# Nanobody substitutions against a Rothia DUF7710 protein

The target is a DUF7710 domain-containing protein from Rothia.

Target sequence: MDELYIWVVQGSSASFPSAIFSSREKAVRWIEKYKISGILSKYPLDISIYDWAITQGLFKPKRDDQKTPGFIQSFSTVHIEDSQYVDGVEEG

Starting nanobody binder, numbered sequentially along the chain: QVQLVETGGGLVQPGGSLRLSCTASGFTLSKHFVTWYRQAPGKQRELVAVIGRKGSYINYTDSVRGRFTISRDNTKNMVYLQMNSLKPEDTAVYYCNVYHLSSWGQGTQVTVSS

The predicted pose of the binder on its target:
């Protein structure tokens, strides 16, 4: 089953994301328009990062502490695709 | 399992040098911006240096600019922090991390004292 994805922008020094887009192209247009500095990330829709990583074979919880609410609610992974922007320009 | 491992710390005298290394296990480090942080006892973790995926974007916190050099060798899947002209205020545990990695390595202790 194909996963749906959304594109989340969190600005530099921001405590929260400020924009979510249905496609990378829409996100990039907004970033360029306002010369945003921050991180653009690709998140799966309707599934947590924890559950997504398990279904993708990217993480296997083996210890009980990896199955607790505290672990699950704070879980993230390097397999989330992201890009950094400075003043509207993608940095490499 | 994915993780980052920091090595290269130690005890040095003021004015000395150390080279820290950041290695990845379970993923390709060359696809990520890599940030070095440090944390002194009783202090919040602070950003030290950032390097982009290809090594063309580099930035430093003001207190280390001109003394520390971040670099990467993508053929070896390694990121380095060369620390020169070390001062007692550089004493801290140093960590490397990448965006979206929710866990931290053990870090590597740097101690600068006479």
């Amino acid at each position: 089953m194909d996963e749906l994805y959304i594109w989340v922008v969190q600005g530099s020094s921001a405590s929260f994301p400020s924009a979510i887009f249905s496609s990378r192209e829409k996100a990039v247009r907004w970033i360029e328009k306002y010369k945003i500095s921050g991180i653009l990330s690709k998140y799966p829709l309707d599934i947590s990062i924890y559950d997504w990583a398990i279904t993708q074979g990217l993480f296997k919880p083996k210890r009980d502490d990896q199955k607790t609410p505290g672990f699950i609610q704070s879980f993230s992974t390097v397999h989330i695709e992201d890009s950094q922007y400075v003043d509207g320009v993608e940095e490499g | 399992q994915v993780q980052l491992v920091e090595t290269g710390g130690g005890l040095v005298q003021p004015g000395g040098s150390l080279r820290l290394s950041c290695t990845a296990s379970g993923f390709t480090l060359s696809k990520h911006f890599v940030t070095w942080y440090r944390q002194a006892p009783g202090k919040q973790r602070e950003l030290v240096a950032v390097i982009g995926r290809k090594g063309s974007y580099i930035n430093y916190t003001d207190s280390v600019r001109g003394r520390f050099t971040i670099s990467r060798d993508n053929t070896k899947n390694m990121v380095y922090l060369q620390m020169n002209s070390l001062k007692p205020e550089d004493t801290a545990v140093y960590y490397c991390n990448v965006y979206h990695l929710s866990s931290w390595g053990q870090g590597t202790q740097v101690t600068v004292s006479s």

All structures and effects described here come from a structural model and are unverified by experiment.

## Design 1: Y57L and H100R

Q: Do Y57L in CDR2 and H100R in CDR3 disrupt the binder's association with the target?

A: Yes, predicted association is severely disrupted. In the template (the best design so far), Y57 lies against target V86 and E91, while H100 hydrogen-bonds to target S41, S76 and T77 and nestles among Y43, I80 and D82. The variant cannot be placed reliably, so its contacts offer no explanation.

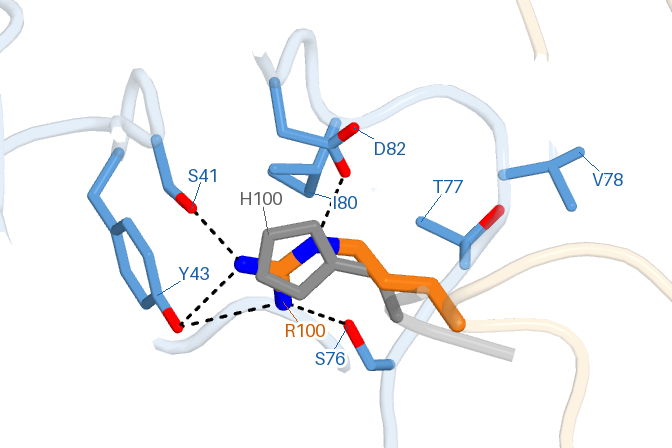
H100R near target S41, Y43, I80 and D82, with the old side chain gray, the new one orange and target residues blue. The close-ups each come from a single predicted structure, whose polar contacts are dashed; the text follows the consensus of the predictions, so the two can differ.

## Design 2: Y57D and S102R

Q: Would the Y57D and S102R variant hurt the binder's grip on the target?

A: Yes, it is predicted to weaken binding greatly. Aspartate puts a negative charge where Y57 meets target E91, and a bulky arginine replaces S102, which fits against target F75 and S76 in CDR3. Either could be unwelcome, but again no dependable pose emerges.

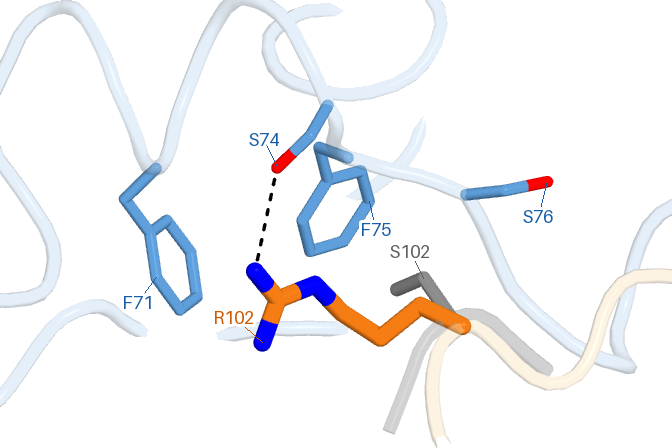
S102R beside target F71, S74, F75 and S76.

## Design 3: H100R

Q: What's the verdict on H100R alone?

A: Unfavourable, with weaker predicted binding. Arginine keeps histidine's hydrogen bond to target S41, adds one to Y43 and forms a salt bridge with D82. However, the backbone pairing with target T77 goes, binder Y99 loses its bond to target Q10, and binder S102 loses contacts with target F75 and S76. The longer side chain seems to unsettle its neighbours.

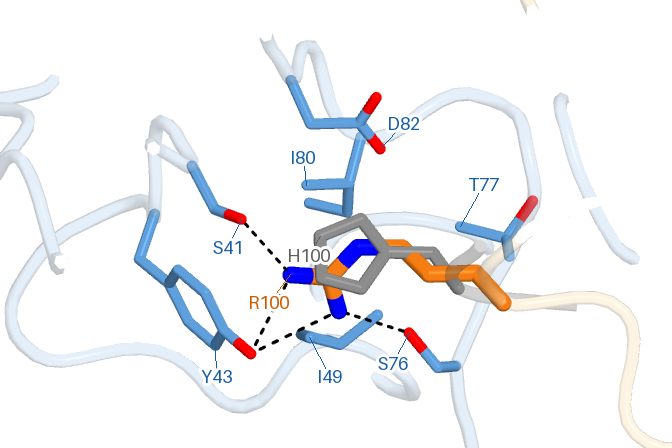
H100R among target S41, Y43, S76, T77, I80 and D82.

## Design 4: S56G and L101E

Q: If we swap in S56G and L101E, does the binder hold onto the target any differently?

A: Yes, it is predicted to hold on better, and this becomes the template. In CDR2, glycine gives up serine's hydrogen bond to target G92. In CDR3, glutamate still touches target V78, as leucine did, and also bonds to its backbone. Binder S102 gains backbone pairing with target S76, though binder Y99 loses its bond to target Q10. CDR3 may be better seated, but neither substitution is tested alone.

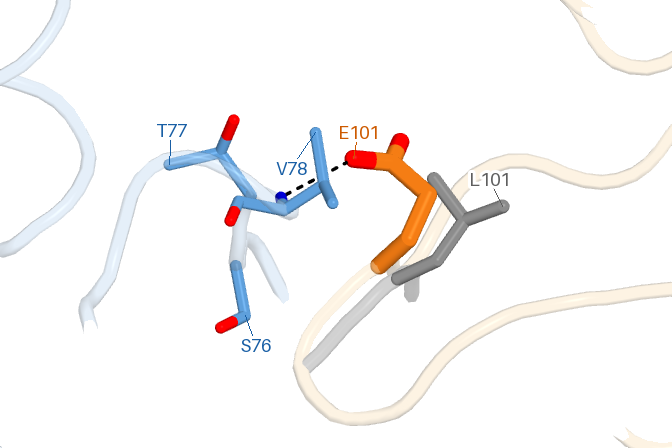
L101E next to target S76, T77 and V78.

## Design 5: F27V and F33L

Q: Do F27V and F33L, both in CDR1, disrupt association?

A: Yes, the model predicts a large disruption. Valine still meets target V78, but L33 keeps only target Q84, whereas phenylalanine also reached E91. Binder E101 also stops resting against target V78. These smaller side chains may give up surface without adding polar bonds in return.

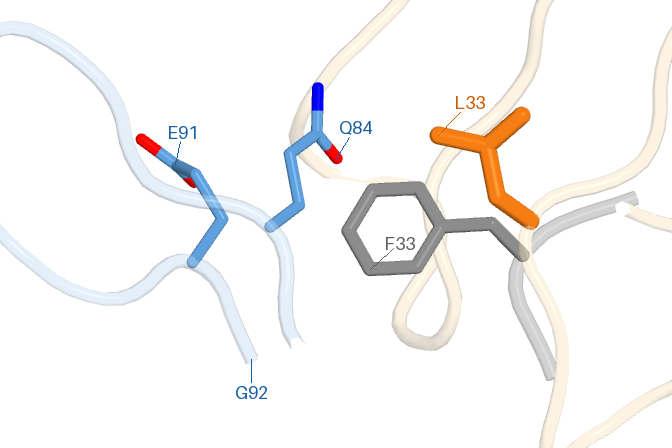
F33L with target Q84, E91 and G92.

## Design 6: F33Q and G52S

Q: Would the F33Q and G52S variant hurt the binder's grip?

A: No, it is expected to improve it, and both substitutions enter the template. Where phenylalanine only leaned on target Q84 and E91, Q33 hydrogen-bonds to target S12 and Q84 and touches I39. In CDR2, G52 merely grazed target G92, while S52 meets Q84 and bonds to E91. Binder K54 also gains a backbone bond to target E91. This polar patch appears to suit hydrogen-bonding side chains, though the two share the credit.

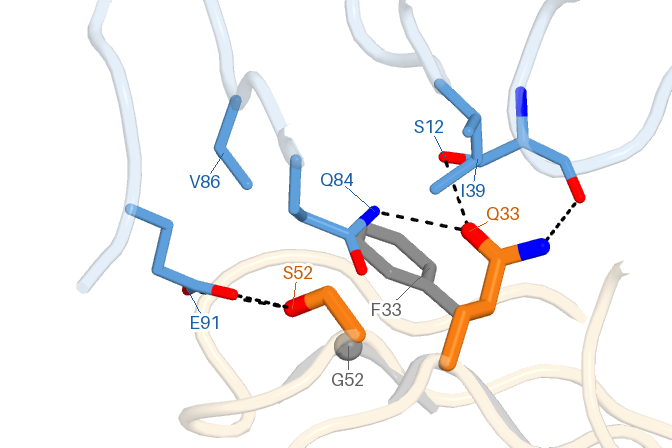
F33Q and G52S near target S12, I39, Q84 and E91, with the old binder laid onto the new pose.

## Design 7: N59L and E101Y

Q: What's the verdict on N59L with E101Y?

A: Unfavourable: computed binding falls. L59 in CDR2 touches target S13 but cannot hydrogen-bond to it as asparagine does. Y101 rests against target V78 without glutamate's bond to its backbone, and binder S102 loses backbone pairing with target S76. Trading polar bonds for nonpolar contact probably costs more than it returns here.

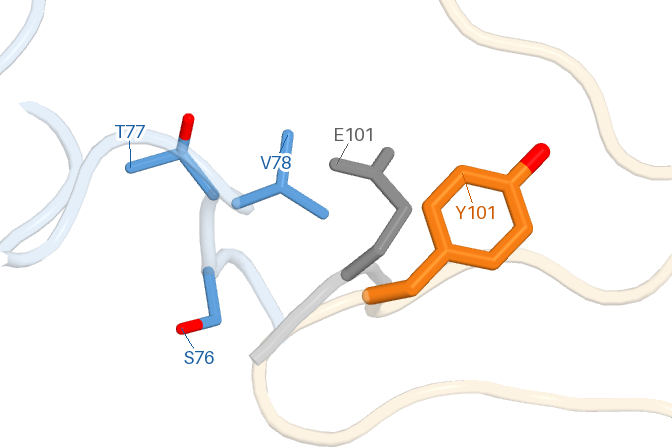
E101Y alongside target S76, T77 and V78.

## Design 8: Y57E and Y99F

Q: If we swap in Y57E and Y99F, does the binder hold on any differently?

A: Yes, it loses some hold in the model. Y57 now spans target S12, S37 and V86 and hydrogen-bonds to S13. Glutamate bonds to S12 and keeps V86, but leaves the others, and binder Q33 parts from target S12. In CDR3, F99 still lies against target Q10 and I39 but lacks the hydroxyl that bonds to Q10. Either loss could matter.

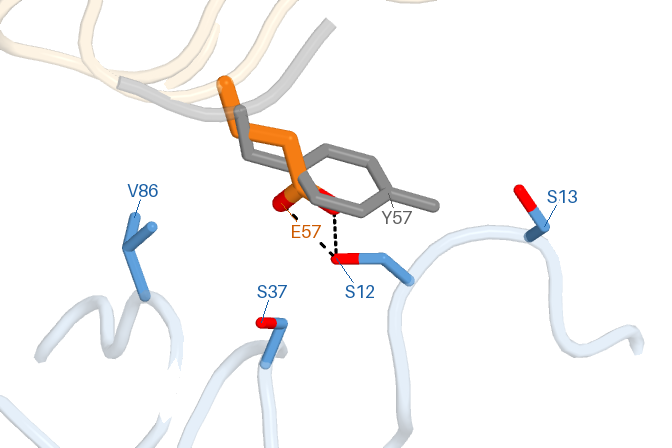
Y57E facing target S12, S13, S37 and V86.

## Design 9: Q33R

Q: Does Q33R disrupt association?

A: Yes, association is predicted to weaken. Arginine keeps the hydrogen bond to target Q84 but loses S12 and I39, and binder S52 and R53 no longer nestle against target Q84. Glutamine's shorter reach and its amide, which both donates and accepts hydrogen bonds, seem better matched to the space between target S12 and Q84.

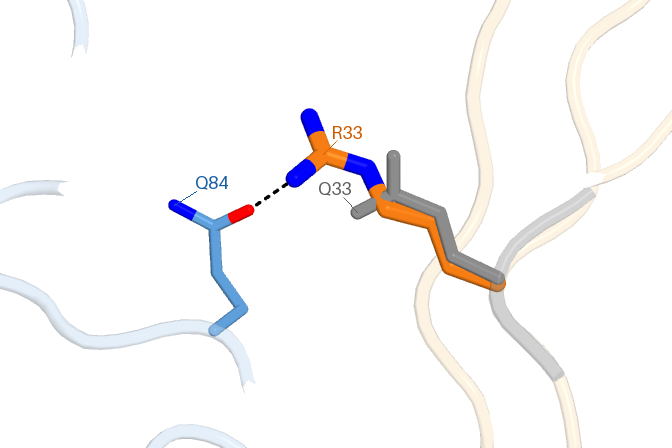
Q33R near target Q84, with the old binder laid onto the new pose.

## Design 10: F27L

Q: Would the F27L variant hurt the binder's grip?

A: No, predicted grip improves, and L27 joins the template. Leucine meets target V78 just as phenylalanine does, so an aromatic ring appears unnecessary. Binder N59 settles against target S13, while binder V98 and E101 lose their contact and bond, respectively, with target V78. These changes do not clearly explain the gain.

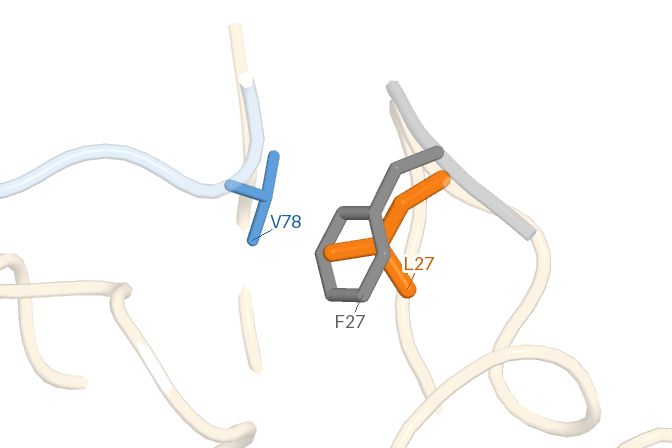
F27L beside target V78.

## Design 11: V50N and S102L

Q: What's the verdict on V50N with S102L?

A: Unfavourable, with binding expected to weaken. At the base of CDR2, N50 replaces valine's contact with target S12 by a hydrogen bond to its backbone. L102 reaches target F71 and F75 but loses serine's side-chain and backbone bonds to S76. That loss is a plausible cause, although V50N may contribute.

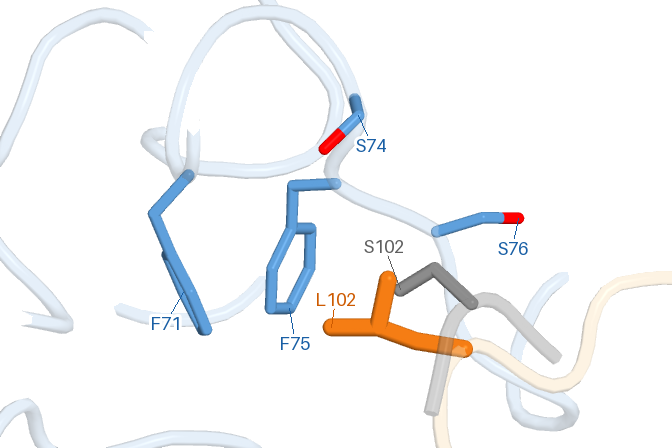
S102L near target F71, S74, F75 and S76.

## Design 12: S52R and S102T

Q: If we swap in S52R and S102T, does the binder hold on any differently?

A: Yes, its modelled hold is far weaker. Threonine preserves serine's contacts with target F75 and S76. R52 still touches target Q84 but loses the bond to E91, and binder Q33 separates from target S12. This suggests that arginine crowds position 52, although it is not tested alone.

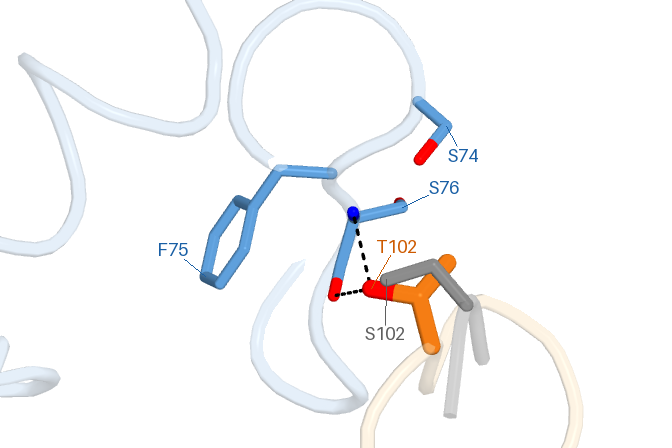
S102T against target S74, F75 and S76.

## Design 13: H100R and E101L

Q: Do H100R and E101L disrupt association?

A: Yes, computed association is weaker. R100 again forms a salt bridge with target D82, and L101 rests against target V78, which glutamate now only brushes. Binder S102 loses target F75 and its backbone pairing with S76. As in design 3, arginine's new bonds seem to come at its neighbour's expense.

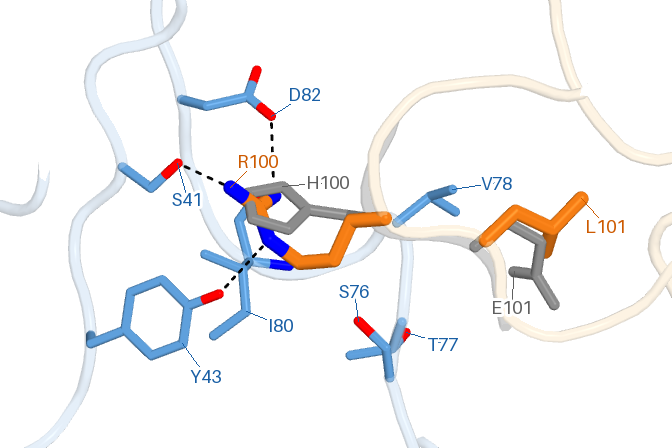
H100R and E101L with target S41, Y43, S76, T77, V78 and D82.

## Design 14: N59T

Q: Would the N59T variant hurt the binder's grip?

A: No, predicted binding holds about steady, and the template keeps N59. Threonine loses asparagine's hydrogen bond to target S13 and hardly reaches that residue. The bond therefore looks dispensable, and its loss alone is unlikely to explain design 7.

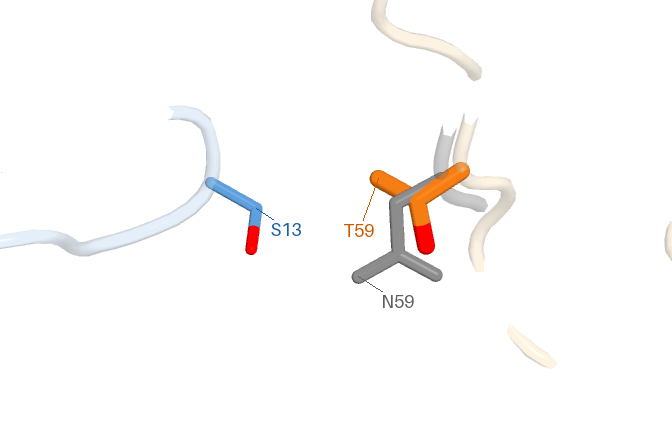
N59T next to target S13.

## Design 15: S52K and Y57V

Q: What's the verdict on S52K with Y57V?

A: Very unfavourable, with much weaker predicted binding. K52 forms a salt bridge with target E91 but leaves Q84. V57 makes no lasting contact, giving up tyrosine's hold on target S12, S13, S37 and V86. Binder Q33 also loses target S12. The charge pair apparently cannot make up for the lost fit.

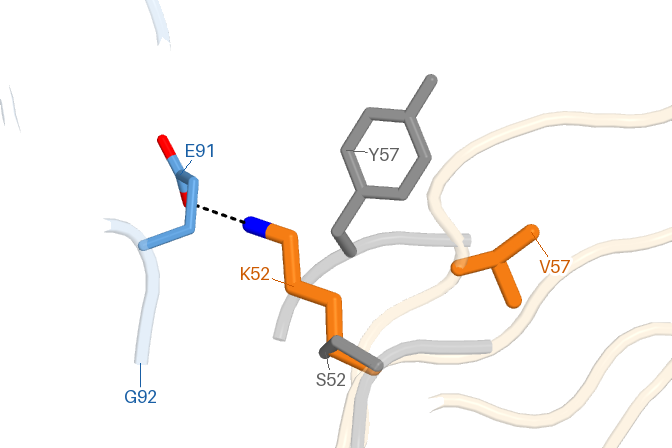
S52K and Y57V near target E91 and G92, with the old binder laid onto the new pose.

## Design 16: V50S and Y57R

Q: If we swap in V50S and Y57R, does the binder hold on any differently?

A: Yes, it is predicted to lose much of its hold. S50 no longer reaches target S12, and R57 lies along target V86 and E91, away from S12, S13 and S37. Binder R53 gains a salt bridge with target E90, but binder Q33 loses target S12. The binder seems to shift toward the acidic tail at the cost of the S12 loop.

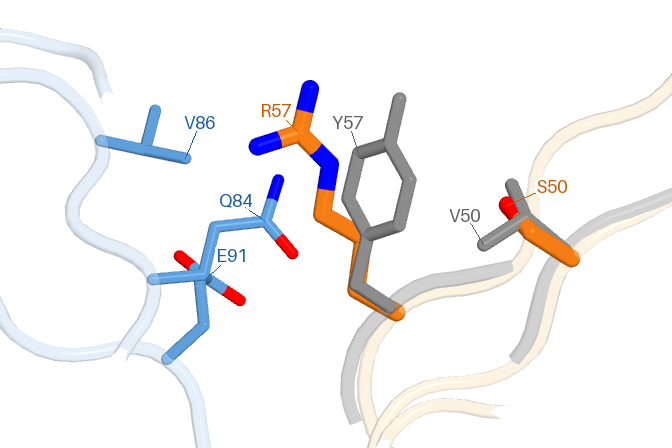
Y57R and V50S near target Q84, V86 and E91, with the old binder laid onto the new pose.

## Design 17: Y57D

Q: Does Y57D alone disrupt association?

A: Yes, modelled association weakens. Like glutamate in design 8, aspartate bonds to target S12 and touches V86 but misses S13 and S37, while binder Q33 loses target S12. This single substitution suggests that tyrosine both covers the patch and helps keep Q33 in place.

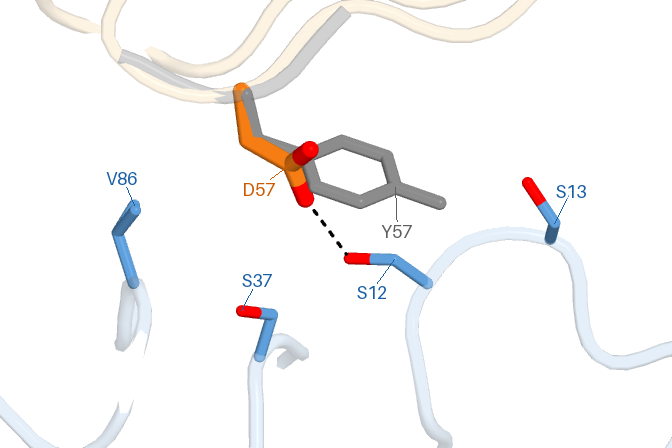
Y57D facing target S12, S13, S37 and V86.

## Design 18: L27F and V50I

Q: Would the L27F and V50I variant hurt the binder's grip?

A: Yes, binding is expected to weaken. F27 meets target V78 as leucine does, but undoes the gain of design 10. I50, though larger than valine, only skims target S12, and binder Q33 loses its bonds there. Isoleucine may disturb this junction, but the reversal at position 27 could account for the decline by itself.

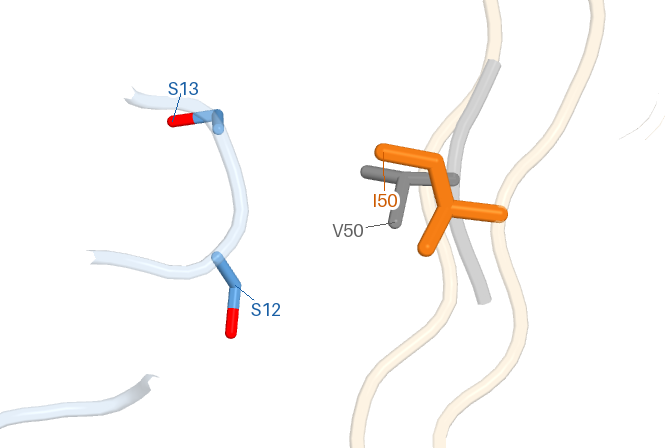
V50I beside target S12 and S13.

## Design 19: G56H

Q: What's the verdict on G56H?

A: Neutral. Predicted binding is about unchanged, and the template keeps G56. Histidine retains glycine's backbone bond to target E91, adds a side-chain bond to it and lies against V86 and E91, while binder N59 eases off target S13. Extra contacts at this position bring no clear benefit.

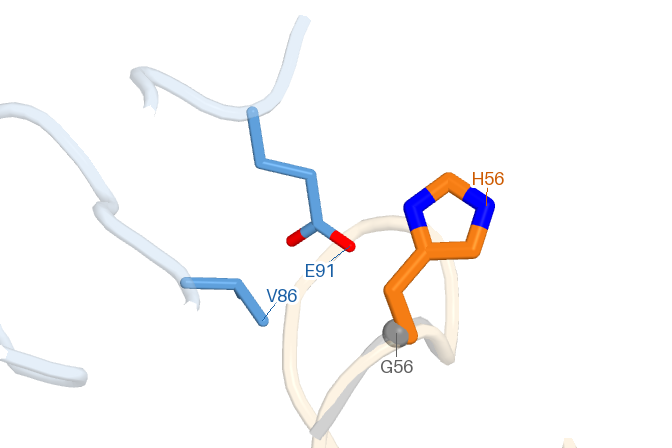
G56H with target V86 and E91.

## What the predictions favour

The best overall is design 10, which carries F27L, F33Q, G52S, S56G and L101E. It is predicted to bind far better than the starting nanobody, with a confidently modelled interface.

Final sequence: QVQLVETGGGLVQPGGSLRLSCTASGLTLSKHQVTWYRQAPGKQRELVAVISRKGGYINYTDSVRGRFTISRDNTKNMVYLQMNSLKPEDTAVYYCNVYHESSWGQGTQVTVSS

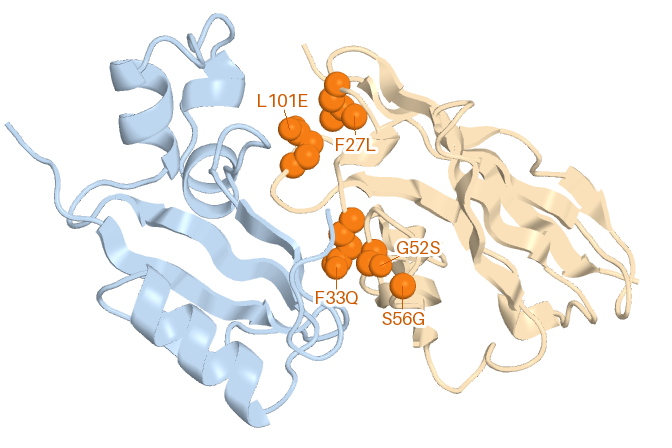
The whole final complex, with the target pale blue, the binder pale orange and side chains that differ from the start as orange spheres.

In CDR1 and CDR2, the predictions favour a closely fitted polar network. Binder position 33 suits a glutamine that bridges target S12 and Q84, and position 57 a tyrosine that covers target S12, S13, S37 and V86. Position 52 appears to suit a small hydrogen-bonding residue facing target E91, while binder R53 supplies a salt bridge to target D82. Leucine is preferred to phenylalanine at binder position 27, against target V78.

In CDR3, they favour histidine at position 100, bonded to target S41, and a small hydroxyl side chain at 102, bonded to the backbone of target S76. Binder Y99, bonded to target Q10, and V50, against target S12, are worth keeping, though neither is tested alone. Positions 56 and 59 tolerate some change.

The predictions argue against long basic side chains at binder positions 33, 52 and 100, even where they gain a salt bridge, and against replacing Y57 with charged or smaller residues. The most frequent warning sign is binder Q33 parting from target S12: every design that loses this link is predicted to bind more weakly.